The starting design was a 79-residue minibinder whose three helices lay against its target, an extradiol ring-cleavage dioxygenase LigAB LigA subunit domain-containing protein from Bacillaceae.

Starting design: SDDEIESLIIDLSVILMLLEVALSEEGNEEIEKIYRRLHKLEIMIIKEMIARGFSKKRINRIIDEALERYDKILEELNQ

Target: MRFKYNLQRDWNLTIERGRKDLSAYEINKLFHAISVNEEVKQRYIENRETVMNEYHLNKQEQRMVVENDFAALTEYGVNGLILMRIKDVHQVPVPDMLKSLKSREL

The two are predicted to dock like this:
Amino acid sequence: MRFKYNLQRDWNLTIERGRKDLSAYEINKLFHAISVNEEVKQRYIENRETVMNEYHLNKQEQRMVVENDFAALTEYGVNGLILMRIKDVHQVPVPDMLKSLKSREL
Amino acid sequence: SDDEIESLIIDLSVILMLLEVALSEEGNEEIEKIYRRLHKLEIMIIKEMIARGFSKKRINRIIDEALERYDKILEELNQ
């Protein structure tokens, strides 16, 4: 399988590509970008919904992220280190994250 | 053993991110099953890191290292 992936170009191609079969890809890409690009991080902090729309998060995905629903995010397939980044960016205490994770008992 | 857990979570998370890219480009039921198994293991390891008291600083460094390795691998694959 050939990977045709360009980190810079992904932001624009995500808008053009639309939906994937699964899943957590858009959420993982968003928080990857927040982690490696300070401009994206600051834009997210100031204008969360706009940035989530740019990364093609649908309403269900945006709701899970905004509500810090770590159990739903995990079931959706969000990478575990990305979950820790979401926790940190949203300033969620560790006990709250653990309680959410246990609610669906993975 | 904390160093072993750190190495494992970095490797596992990088593998999972690469599998996710592959699945996003072309779905595959067998690869999806493998992804979900490894993802469950990753979450168990995250819980263990928390239980062992990994500091916020250490966890953030682990995240940054995993993302950096993932980015380097993707760059090499796109050459």

Binder helix 1 met target Y25, N28 and N79, helix 2 followed the target loop at G77 to N79, and helix 3 reached target H32, R85 and D88. All three touched target L81. Structures and binding effects were model predictions, and experiments might show otherwise. Below, residues belong to the binder unless marked as the target's.

With E to S at position 42 and I to F at position 50, predicted affinity was severely compromised. E42 had rested against target N79 and hydrogen-bonded to the target G80 backbone, which the short serine scarcely reached. F50 kept target V94 and L98 but traded target M84 for K87 and M97, and the binder shifted. The lost hydrogen bond was a plausible cause, though neither mutation was tested alone.

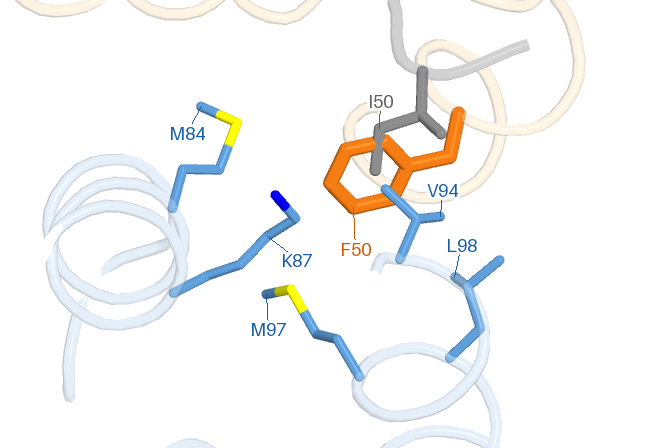
I to F at position 50 (old side chain gray, new orange), with target M84, K87, V94, M97 and L98 in blue. These views use one predicted model apiece and draw its polar contacts as dashes; the description keeps to bonds found in a majority of the models.

When I to Y at position 43 and I to Q at position 63 were introduced, the computed verdict was severe impairment. I43 had touched target T74, and I63 target L81, M84 and R85. The variant could not be placed reliably, so any poor fit of the longer side chains remained conjecture.

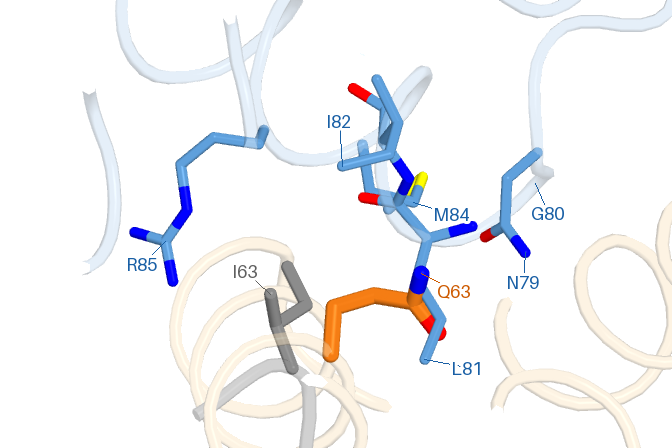
I to Q at position 63, overlaid on the earlier pose, near target L81, M84 and R85.

V to K at position 21 with N to S at position 60 was predicted to benefit binding, and this variant became the working design. V21 had only grazed target Y25, whereas K21 lay against it, perhaps because a long aliphatic stem reaches the ring more easily. S60, like N60, made little contact with target R85. The binder shifted, gaining a hydrogen bond from E42 to target N79 and losing the salt bridge from K56 to target D88.

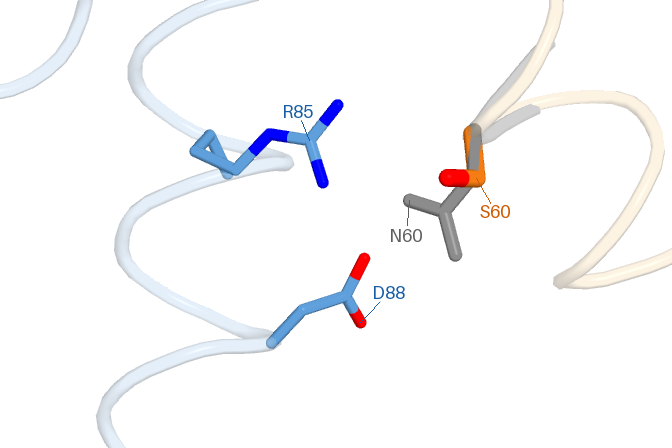
N to S at position 60, with target R85 and D88.

Modelled affinity improved with K to E at position 56 and I to T at position 63, and both were carried forward. K56 had been left brushing target D88. E56 formed a salt bridge with target K87 and touched target V94, which may have outweighed its closeness to the like-charged target D88. The smaller T63 kept target L81 and R85 but gave up target M84, while S60 gained a backbone hydrogen bond with target R85.

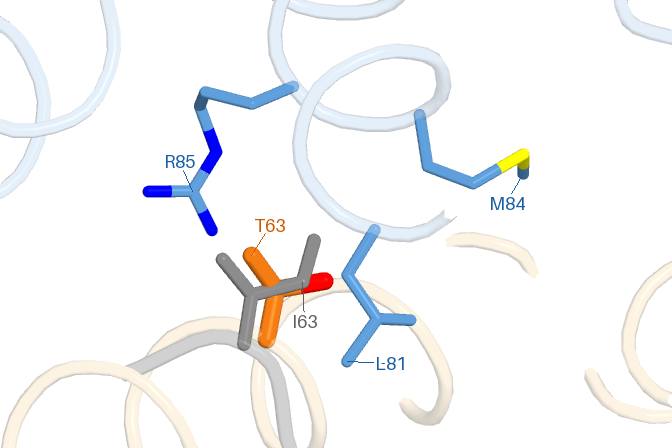
I to T at position 63, with target L81, M84 and R85.

For E to N at position 32 and D to L at position 71, the predicted verdict was severe impairment. Position 32 was peripheral before and after. L71 met target V36 but could not replace the hydrogen bond from D71 to target H32, a possible anchor for helix 3. The binder moved, and E20 lost its hold on target Y25.

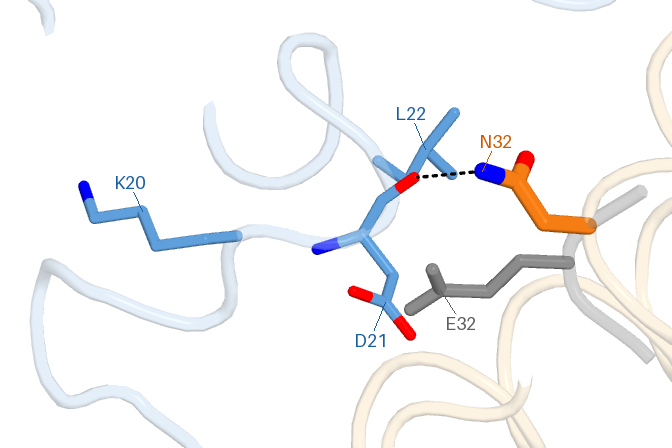
E to N at position 32, with target K20, D21 and L22.

R to K at position 36 with D to E at position 71 was expected to be detrimental relative to the working design. E71 preserved the bond to target H32 and added contact with target V36. K36, however, lost the hydrogen bond from R36 to the target E75 backbone, and the pose changed. Arginine's longer reach and multiple donors may have suited that backbone better.

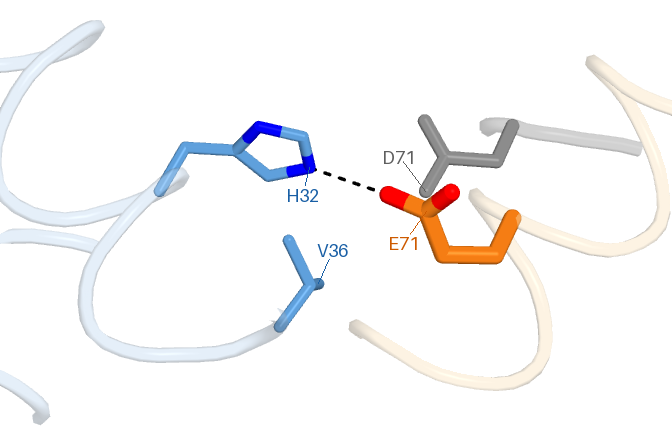
D to E at position 71, with target H32 and V36.

With Y to F at position 35 and A to M at position 66, predicted affinity improved, and both entered the working design. F35 rested on target G77 in place of tyrosine's hydrogen bond to that backbone. M66 packed against target L81, which alanine had hardly reached, and I9 joined it there. M17 gained target N28 and N79, while E20 lost its bond to target N28. Fuller burial of the target leucine plausibly offset the lost bonds.

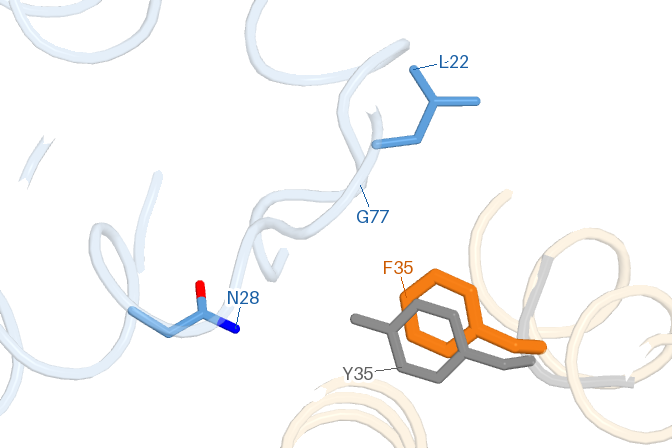
Y to F at position 35, with target L22, N28 and G77.

When L to M at position 16 and L to K at position 67 were introduced, the modelled result was severe impairment. L16 had only skimmed target N79, while L67 had lain against target H32. No dependable pose emerged, but placing a charge at that packed site seemed the likelier cost.

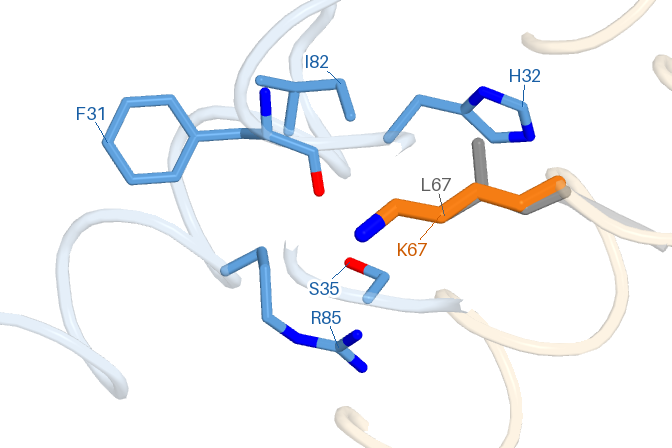
L to K at position 67, overlaid on the earlier pose, near target F31, H32, I82 and R85.

E to K at position 56 with M to A at position 66 was predicted to be detrimental. These reversions replaced the salt bridge to target K87 with simple contact at target D88, and largely withdrew position 66 from target L81. This supported the value of at least one of the reverted residues without separating them.

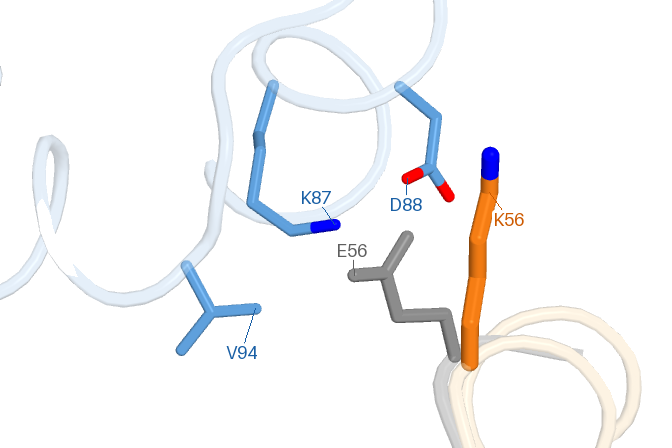
E to K at position 56, with target K87, D88 and V94.

For S to P at position 13 and F to K at position 35, computed affinity was greatly compromised. P13 still touched target N79 and L81 but, lacking both a hydroxyl and a backbone NH, lost serine's hydrogen bonds to target N79. It may also have distorted helix 1. K35 let go of target G77, and the binder shifted.

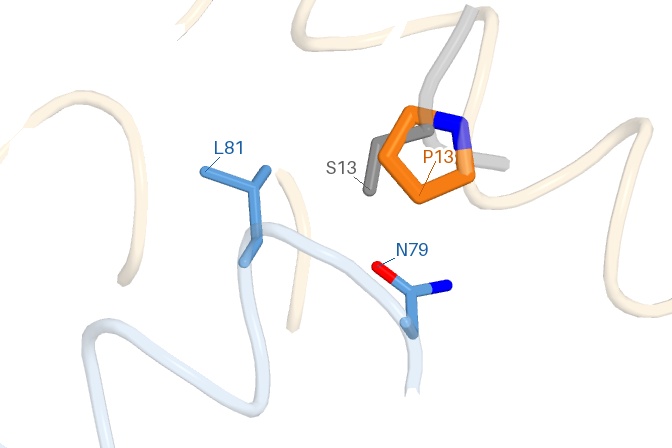
S to P at position 13, with target N79 and L81.

When E to S at position 56 and D to Q at position 71 were introduced, the predicted verdict was essentially no change, and the working design stood. S56 hydrogen-bonded to target K87 in place of the salt bridge, and Q71 kept the bond to target H32. Neutral polar partners apparently sufficed at both sites.

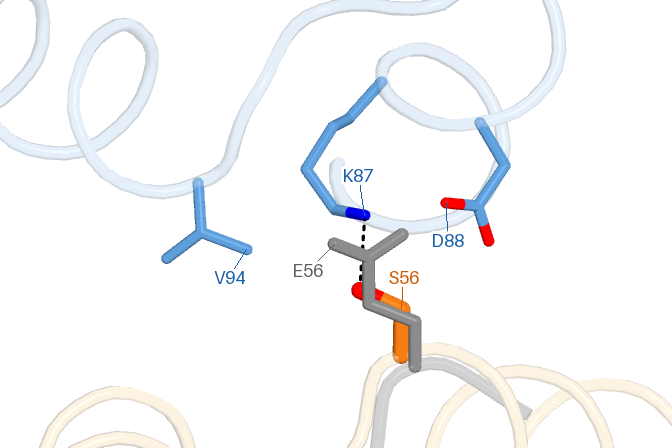
E to S at position 56, with target K87, D88 and V94.

L to V at position 16 with K to Q at position 21 was expected to be neutral for binding and was not adopted. V16 stayed at the fringe of target N79. Q21 lay against target Y25 as lysine had, suggesting that length mattered there more than charge.

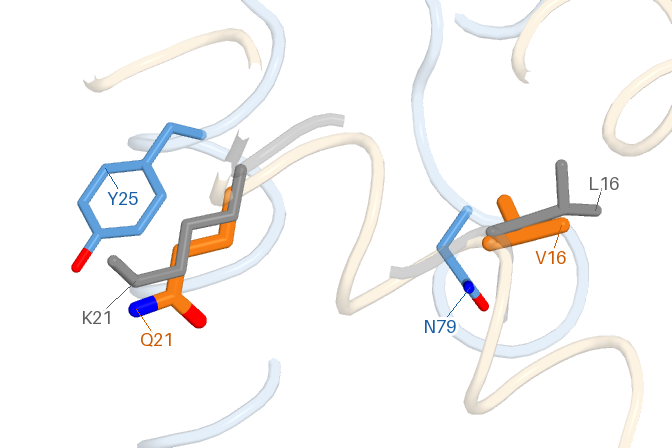
K to Q at position 21 and L to V at position 16, with target Y25 and N79.

With E to T at position 29 and I to W at position 50, modelled affinity was about unaltered, and neither was kept. Position 29, previously free, met target I15. W50 added target M84, K87 and M97 to isoleucine's contacts with target V94 and L98, without evident benefit. This tolerance of bulk pointed toward S42 as the liability in the variant carrying F50.

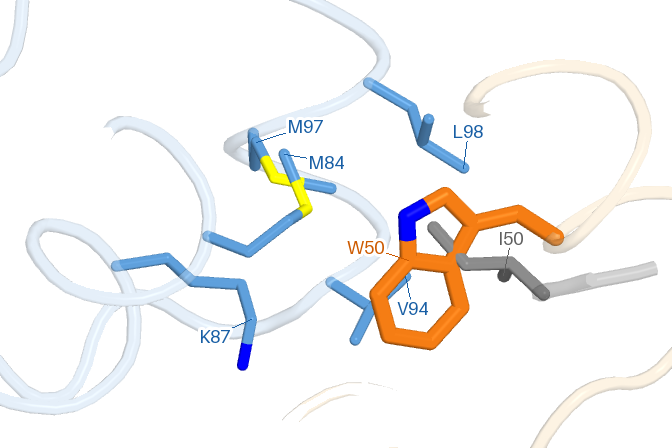
I to W at position 50, with target M84, K87, V94, M97 and L98.

For K to A at position 21 and L to E at position 67, the computed verdict was severe impairment. The side chains that had covered target Y25 and H32 were both replaced, and the variant had no trustworthy placement. Either charge at position 67 had now accompanied a large decline, suggesting a need for a nonpolar residue, although shortening K21 may have contributed.

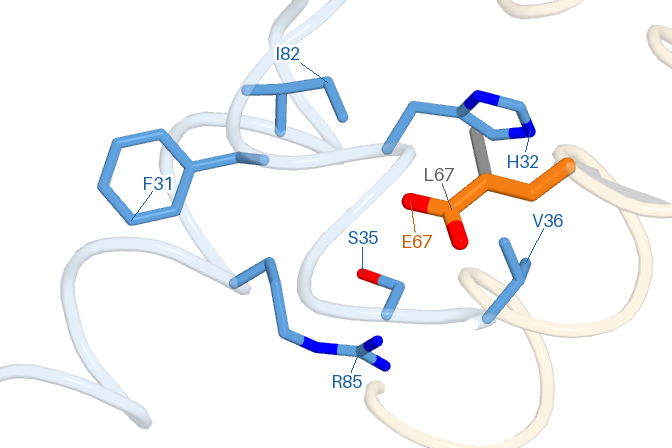
L to E at position 67, overlaid on the earlier pose, near target H32, V36, I82 and R85.

I to P at position 46 with M to I at position 66 was predicted to be strongly detrimental. I46 had covered target G80, L81 and M84, and M66 had also met target L81. The new contacts could not be resolved, but proline could have kinked helix 2, and branched isoleucine might have lacked methionine's reach.

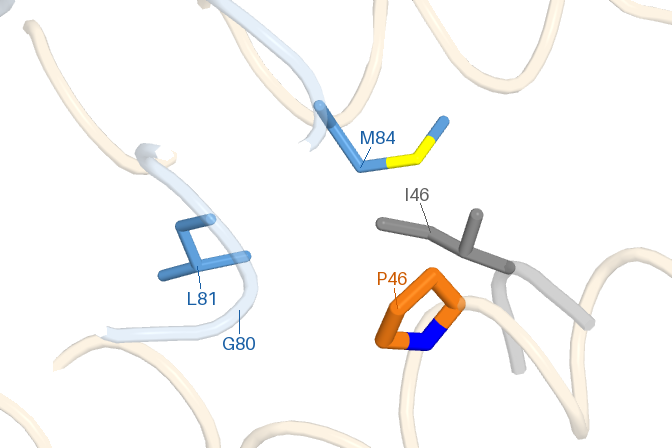
I to P at position 46, with target G80, L81 and M84.

With L to H at position 16 and E to Y at position 42, predicted affinity was roughly unaltered, and the working design was retained. Both new residues hydrogen-bonded to target N79, and Y42 kept glutamate's bond to the target G80 backbone, consistent with a need for reach rather than charge. Losses elsewhere, including the bond from E20 to target Y25, may have cancelled the gains.

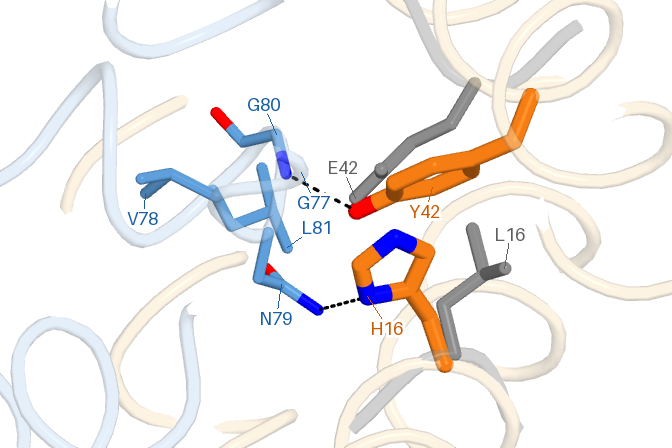
E to Y at position 42 and L to H at position 16, with target G77 through L81.

The best design carried K21, F35, E56, S60, T63 and M66, and was predicted to bind far better than the start, with a confidently modelled interface.

Final design: SDDEIESLIIDLSVILMLLEKALSEEGNEEIEKIFRRLHKLEIMIIKEMIARGFSEKRISRITDEMLERYDKILEELNQ

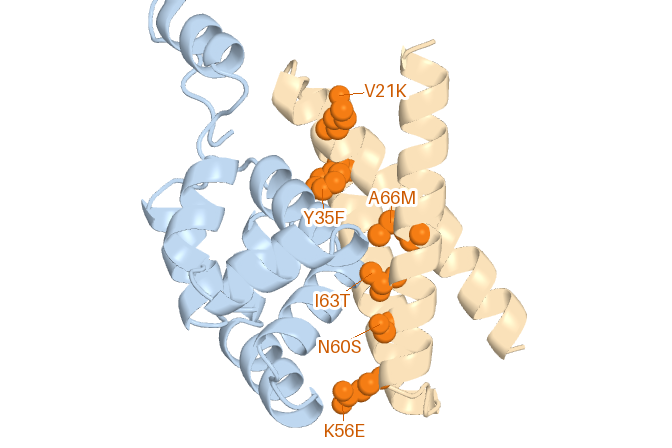
The final complex, with the target pale blue, the binder pale orange and side chains differing from the start as orange spheres.

Overall, the predictions favored nonpolar cover for target L81 and M84, supplied by I9, I46, I59, I62 and M66, and a leucine at position 67 against target H32. They also favored hydrogen bonds along target E75 to G80 from S13, R36, H39 and a long polar residue at position 42, with an aromatic ring at position 35. Around this core, the preferred designs had E20 and a long side chain at position 21 on target Y25, an acidic or small polar residue at position 56 for target K87, and a hydrogen-bonding residue at position 71 for target H32. Because mutations came in pairs, these assignments remained inferences. Extra bulk at position 50 brought no evident gain, and the predictions disfavored proline in the interface helices, charge at position 67, lysine at positions 35 and 36, and a short residue at position 42.